Client: I need a binder for a site that mixes opposite demands. Acidic side chains sit close to a pair of arginines, with small alanines, a methionine and exposed backbone among them. A binder has to satisfy charges of both signs and still cover the greasy ground between them. The target is thiosulfate sulfurtransferase like domain containing 1, from Leporidae, the rabbits and hares.

Target sequence: MAGGARAPSSAPTVSLPELRSLLAAGRARLFDVRSREEAAAGTIPGALNIPVSELESALQMEPAAFQARYSAQKPTLEEENLVFFCQMGRRGSQAAQLARKLGYTGARNYAGAYREWLEQQG

The starting binder is an antibody Fv, with a heavy chain (HC) and a light chain (LC).

Starting sequences: VH: QVQLQESGPGLVKPSETLSLTCAVSGHSINSGDFWGWIRQPPGRGLEWIGSIYNLGITSTNPSLKSRATISVDTSKNQFSLKLNSVTAADTAVYYCARIHRAYLNLDYWGQGTLVTVSS VL: DIQLTQSPSFLSASVGDRVTIICRASQGIDNTLAWYQQKPGKAPKLLIYAVDKLQSGVPSRFSGSGSGTEFTLTISSLQPEDFATYYCQQHEDGTITFGQGTKVEIK

The predicted pose of the binder on its target:
């Protein structure tokens, strides 16, 4: 399963404590895969919103096109902590699986999702 | 505790605009939760009309999107529905509700107000 | 567009019966599925949220389960006060859909 093979049933996950640690160290890139409407109503600080419906196209763009569209650097295949999340976990799992299929072996799902972030933040 | 109360005319003439306001008490409309309008024609099921997810961001049922406008007045802690060009098919009980920001359910509902569209 | 279809549309049962209502989504949905009870002349009341979480003040005879495209509301022992119409609801991508409802009548 090396080099971009995807897990058959689910993507690897990251817990809230680990996510907090990675974010504090500046070692994770966080992707909100909810709709633009959902993300505009609030997101995890520092997250880039790429709706899951356009994620495959986004990850296949040339880096310059990605930068132009999302105002952020396109992740490289070697990045270790590409964390995807949605509201309740389903779309985040889908996103992480897709990214891994495209060769982003550092992709993981924050399964607690925005729901958990809101409940535990504070 | 959160309380919601619909208000507005109970009778609207065909082709005119149905206009309703939901007063929210016990909770700030700015709190980060979301707010929705739902209707129920007599003897029929529930139909979502639209929601406001941010003070400036709305989503509306595609079947109503050309006619429905949802707005908010933060100074009065209220949100509103306008439905243009009504017909008899728009006769329904209209509910406002709070949408929980984390779980996205409708945990608080107004008591509902019947709006009849008739000449 | 996500559609929710409930089965059955009508159900007649005796006090004490175990009642099961199914909600099927036209495609896989997130775990936002909620269940509401509505009595005649009243606003809907939230029973279950996030598929299987019981709302405060709701009797423990109510439970929810499911994932993906199929979700279930169960009343373990039907009581006279459970005569009502039940609705499922999902919320994904800023869009809310209700099932068509299940009317539960007491025999």

Consultant: Residues are counted sequentially along each chain as shown. Everything here is computed, not measured: a model predicts each structure, and each effect on binding is judged from the interface it predicts. Whether any of these antibodies really binds is unknown.

Client: Start with LC CDR3. Gain, loss or no change from LC D93->N?

Consultant: A predicted gain, so N93 joins the parent sequence. In the starting design, D93 forms a salt bridge with the target's R91 but sits close to the target's E38, which is also negative. N93 keeps a hydrogen bond to R91 and rests against the target's S35. The likely reason is charge: asparagine is neutral, so it no longer repels E38.

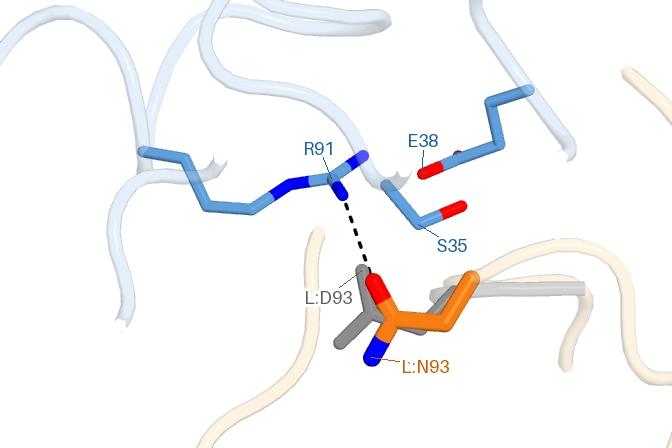
LC D93->N with the target's S35, E38 and R91: the old side chain is gray, the new one orange and the target's residues blue. Each close-up shows one of several predicted models, with close polar atoms joined by dashes; a bond that most other predictions lack is treated as absent in the text.

Client: Now HC CDR3. Describe how the HC Y103->V mutant binds compared with the parent sequence.

Consultant: It is predicted to bind more weakly, so Y103 stays. The tyrosine lies against the target's M88, R115 and E119, and also hydrogen-bonds to E119. V103 keeps only the contact with R115. Valine is much smaller, and probably leaves part of this surface uncovered.

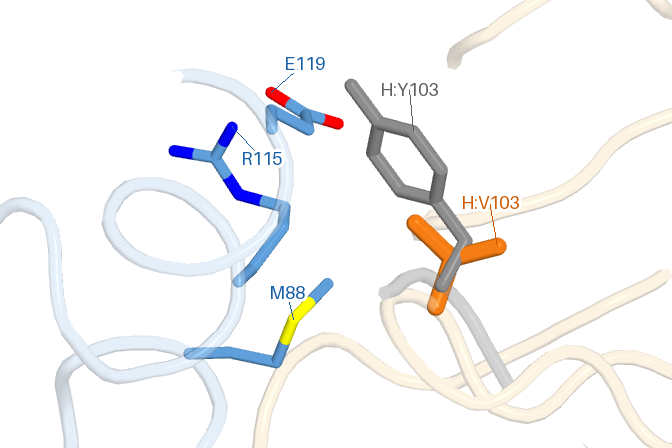
HC Y103->V beside the target's M88, R115 and E119.

Client: In the same loop, assess whether HC R101->V damages binding.

Consultant: It does, by prediction; binding suffers and the change is dropped. R101 packs against the target's L118. V101 does so too, and its backbone hydrogen-bonds to the target's Q87. The one contact lost is elsewhere, between LC N93 and the target's S35. Those contacts don't clearly account for the drop, so I would leave the cause open.

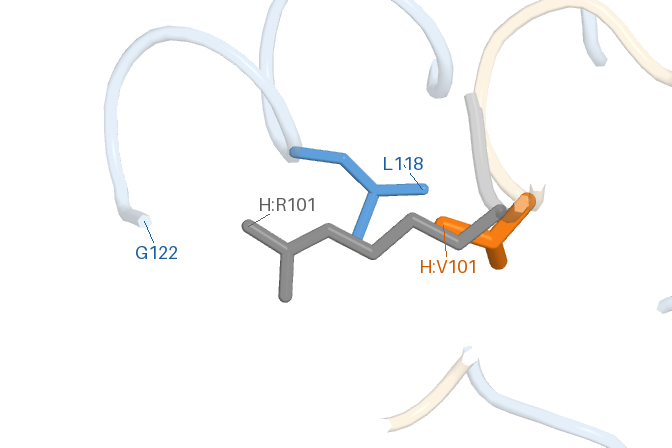
HC R101->V near the target's L118 and G122.

Client: On to LC CDR1. For my report, in short: what is the expected effect of LC G28->M on binding?

Consultant: It is expected to diminish binding, and G28 is kept. The glycine only grazes the target's R90, and the far larger methionine does no more than that. All that added side chain wins no new contact, but nothing in the contacts shows why binding should get worse.

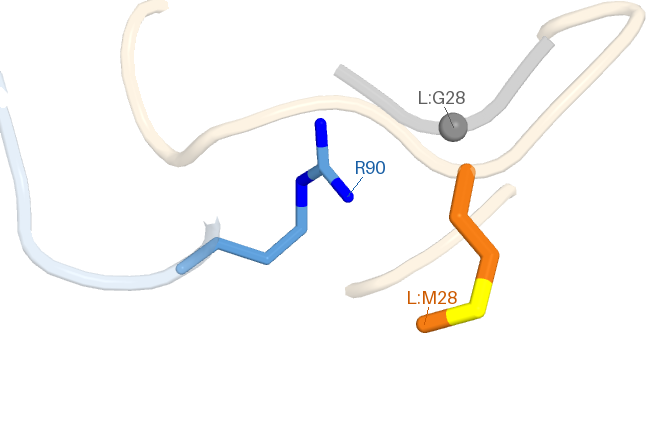
LC G28->M and the target's R90.

Client: Back to LC CDR3. Gain, loss or no change from LC E92->D?

Consultant: A predicted loss; E92 remains. The glutamate packs against the target's R91, whereas D92 hardly reaches it. Both side chains are negative, so the charge is the same and length is the probable difference: aspartate is shorter.

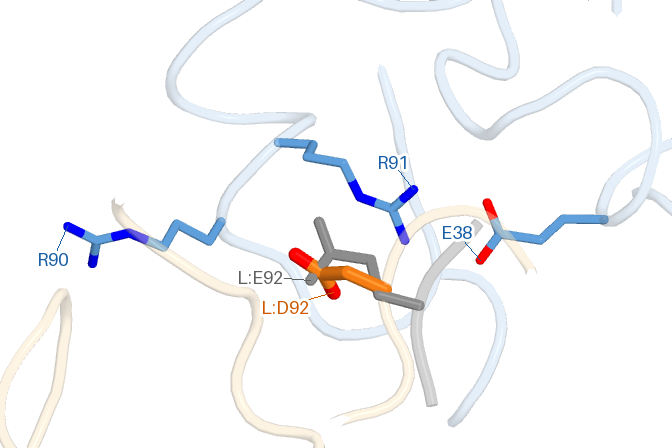
LC E92->D with the target's E38, R90 and R91.

Client: Describe how the LC I29->L mutant, in CDR1, binds compared with the parent sequence.

Consultant: More weakly, according to the prediction, so I29 is retained. Residue 29 hydrogen-bonds to the target's R90 through its own backbone, and it does so with either side chain. Neighbouring LC N31 even picks up a contact with the target's M88. Isoleucine and leucine are equally greasy and the same size, and the contacts don't explain this result.

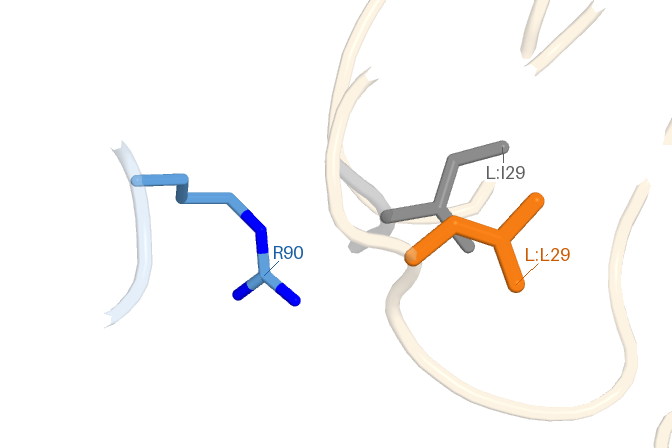
LC I29->L and the target's R90.

Client: Assess whether LC G94->L, in CDR3, damages binding.

Consultant: It doesn't; binding is predicted to improve by a large margin, and L94 enters the parent sequence alongside N93. G94 has no side chain to offer and only skims the target's S35 and E38. L94 packs against the target's E37 and E38. Elsewhere, HC I57 gains a contact with the target's A41, while HC R101 loses its contact with L118. My inference is that a bulky nonpolar side chain covers surface that glycine leaves exposed.

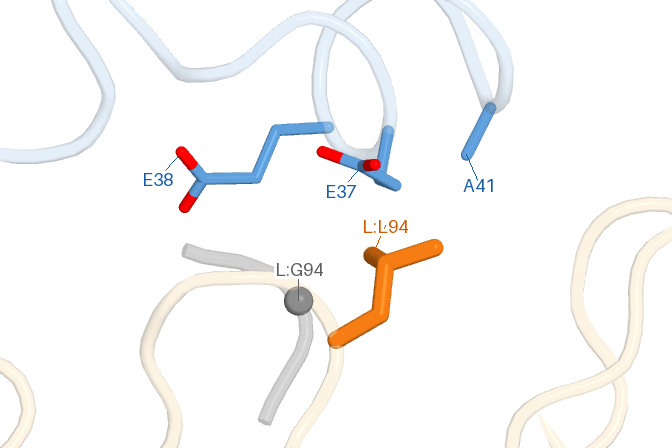
LC G94->L beside the target's E37, E38 and A41.

Client: Return to HC position 103 with a different residue. In short, what is the expected effect of HC Y103->L on binding?

Consultant: It is expected to have no real effect, and the parent sequence keeps its tyrosine. Y103 touches the target's M88, R115 and E119 and hydrogen-bonds to E119; L103 holds on to R115 alone. That is the same remaining contact as V103 had, yet valine was predicted to cost binding. Leucine's greater size may make up the difference, though the two were tested in different parents. Either way, the hydrogen bond to E119 doesn't look essential.

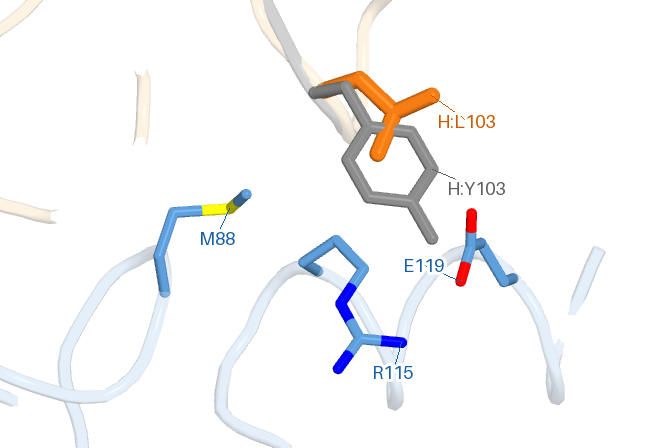
HC Y103->L with the target's M88, R115 and E119.

Client: Gain, loss or no change from LC N31->G, in CDR1?

Consultant: A predicted gain, and G31 is carried forward with N93 and L94. Residue 31 itself does little before or after, only brushing the target's M88. What shifts is its neighbour, LC D30: its side chain gains a hydrogen bond to the backbone of the target's Q87, and it packs against R90 and R91. Removing the side chain at 31 probably gives D30 room to settle closer.

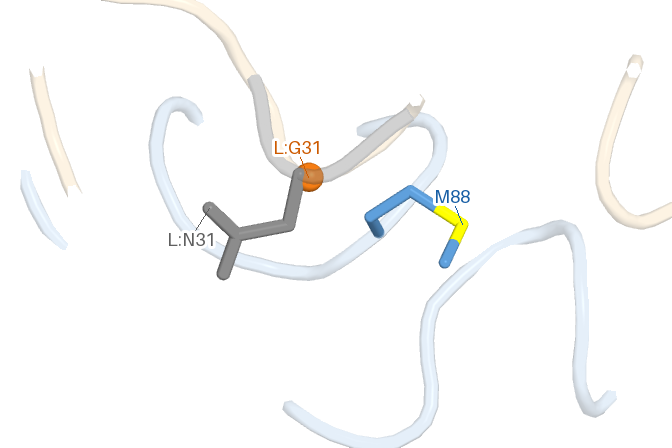
LC N31->G near the target's M88.

Client: Describe how the LC A50->V mutant, in CDR2, binds compared with the parent sequence.

Consultant: It is predicted to bind more weakly, so A50 stays. A50 just grazes the target's M88, while V50 packs against it, as LC T32 now does as well. In exchange, HC Y103 loses its own contact with M88. The larger valine may be crowding a methionine that the tyrosine already covers.

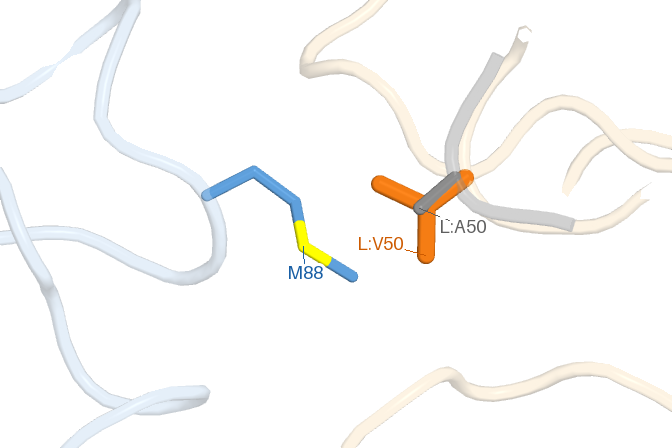
LC A50->V and the target's M88.

Client: Assess whether HC N105->G, in CDR3, damages binding.

Consultant: It does, by prediction, and N105 is kept. Neither residue makes a steady contact with the target, so any effect has to be indirect. The visible consequence is that HC Y103, two positions away, loses its packing on the target's R115. Glycine allows a loop more freedom, which might let the tyrosine drift, but that is only a guess.

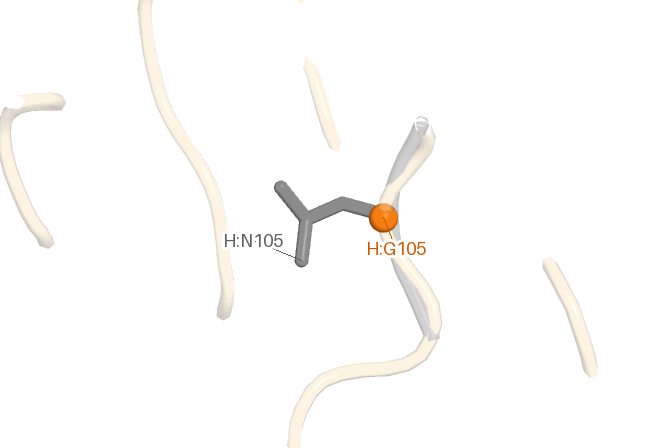
HC N105->G, with no target residue close enough to be drawn.

Client: Now LC position 94 again. In short, what is the expected effect of LC L94->Q on binding?

Consultant: It is expected to diminish binding; L94 remains. L94 packs against the target's E37 and E38. Q94 packs there too, and its side chain adds a hydrogen bond to the backbone of E37. On contacts alone that looks like an advantage, yet the prediction goes the other way. Glutamine is polar and gives up water less readily than leucine, which may outweigh the extra bond.

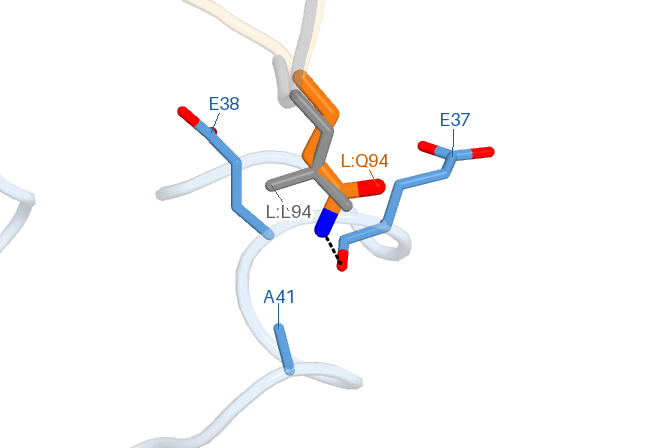
LC L94->Q with the target's E37, E38 and A41.

Client: And LC position 31 again. Gain, loss or no change from LC G31->K?

Consultant: A loss, and a large one by prediction; G31 stays. The glycine barely meets the target's M88, whereas K31 packs against it, and LC E92 gains a salt bridge with the target's R90. Against that, LC D30 loses its hydrogen bond to the backbone of Q87 and its packing on R91. A long side chain at 31 probably pushes D30 out of place, in keeping with the gain seen when asparagine there became glycine.

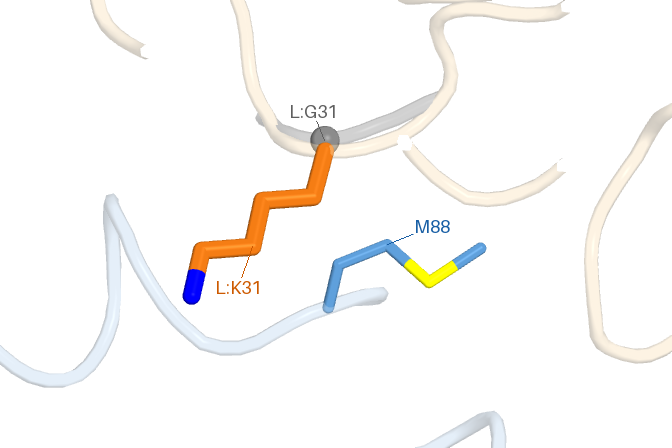
LC G31->K beside the target's M88.

Client: Describe how the LC N93->D mutant, which restores the original residue, binds compared with the parent sequence.

Consultant: Just about as the parent does, by prediction, so N93 is left in place. In the current parent, N93 hydrogen-bonds to the target's E38 through its backbone. D93 keeps that bond, adds a hydrogen bond to S35 and a salt bridge with R91, and again brings its negative charge close to E38. Attraction to R91 and repulsion from E38 may now roughly cancel. Asparagine's earlier advantage came before L94 and G31 were in place, so it seems to depend on the surroundings.

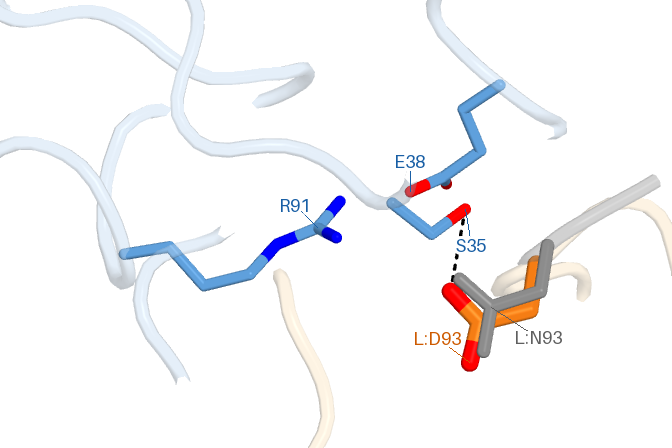
LC N93->D with the target's S35, E38 and R91.

Client: Assess whether LC D30->L, in CDR1, damages binding.

Consultant: It does, severely, by prediction, and D30 is kept. The aspartate's side chain hydrogen-bonds to the backbone of the target's Q87, M88, G89 and R90. It also forms a salt bridge with R91 and packs against M88, R90 and R91. For L30 the model settles on no reliable arrangement, so there are no new contacts to describe. Leucine has neither the charge to pair with R91 nor the polarity to bond with exposed backbone, which probably explains the collapse.

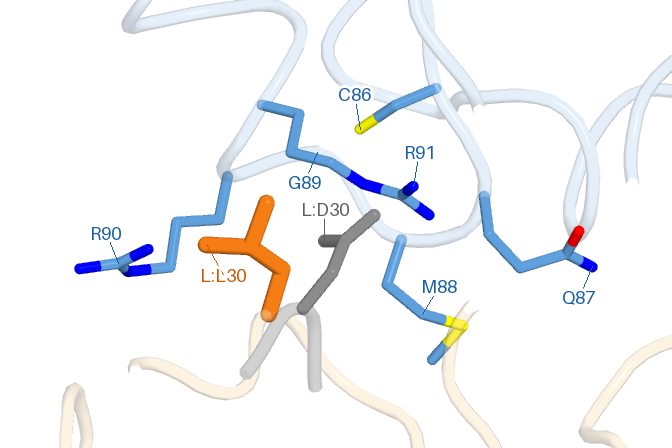
LC D30->L, laid onto the parent's pose, with the target's C86, Q87, M88, G89, R90 and R91.

Client: In short, what is the expected effect of LC T32->F, also in CDR1, on binding?

Consultant: It is expected to diminish binding greatly, so T32 stays. T32 only skims the target's Q87 and M88, while F32 packs against both. The price is paid elsewhere: LC D30 loses its hydrogen bonds to the backbone of Q87 and G89, and HC I57 loses its contact with A41. The bulky aromatic ring probably forces the surrounding contacts apart.

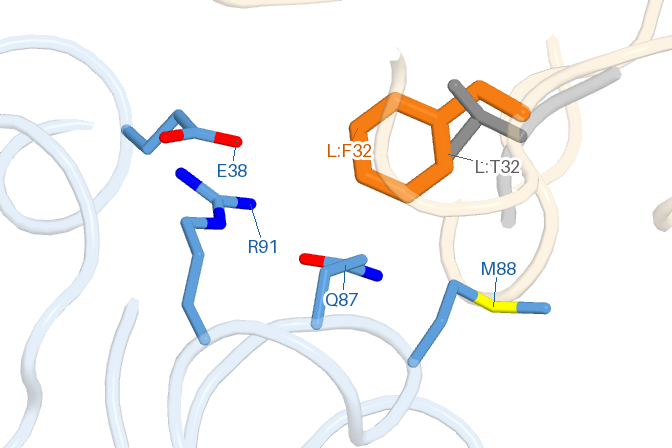
LC T32->F near the target's E38, Q87, M88 and R91.

Client: Which sequence stands at the end?

Consultant: The best is the parent sequence carrying three LC changes, N31->G, D93->N and G94->L, with HC untouched. It is predicted to bind far better than the starting design, and its modelled interface is a confident one.

Final sequences: VH: QVQLQESGPGLVKPSETLSLTCAVSGHSINSGDFWGWIRQPPGRGLEWIGSIYNLGITSTNPSLKSRATISVDTSKNQFSLKLNSVTAADTAVYYCARIHRAYLNLDYWGQGTLVTVSS VL: DIQLTQSPSFLSASVGDRVTIICRASQGIDGTLAWYQQKPGKAPKLLIYAVDKLQSGVPSRFSGSGSGTEFTLTISSLQPEDFATYYCQQHENLTITFGQGTKVEIK

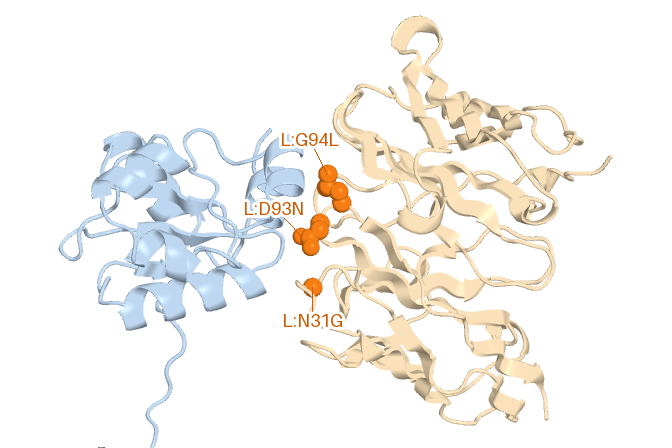
The whole final complex, with the target pale blue, the binder pale orange and the side chains that differ from the start shown as orange spheres.

Client: What does this target want from a binder?

Consultant: The predictions favor an acid at LC 30 above all. There, D30 answers the target's R91 and the exposed backbone from Q87 to R90, and a greasy leucine fails badly. Its neighbours should stay small. Glycine is preferred at LC 31 over asparagine and especially lysine, and threonine at LC 32 over phenylalanine. New contacts with M88 don't pay if they disturb D30.

LC 94 wants a greasy side chain of some size over E37 and E38: leucine is favored over both glycine and glutamine. At LC 92, glutamate reaches R91 better than aspartate. LC 93 accepts asparagine or aspartate in the final setting, though asparagine did better in the starting one.

On HC, position 103 needs bulk against R115. Tyrosine and leucine come out level, and valine falls short. R101 is worth keeping, although the contacts don't show why. I57, A102 and L104 also touch the target, but no change was tried at them, so their importance is untested.

Avoid filling space for its own sake. Larger residues at LC 28 and LC 50 were predicted to cost binding, as was glycine at HC 105, which doesn't touch the target at all. Count what a change does to its neighbours as well as the contacts it makes itself.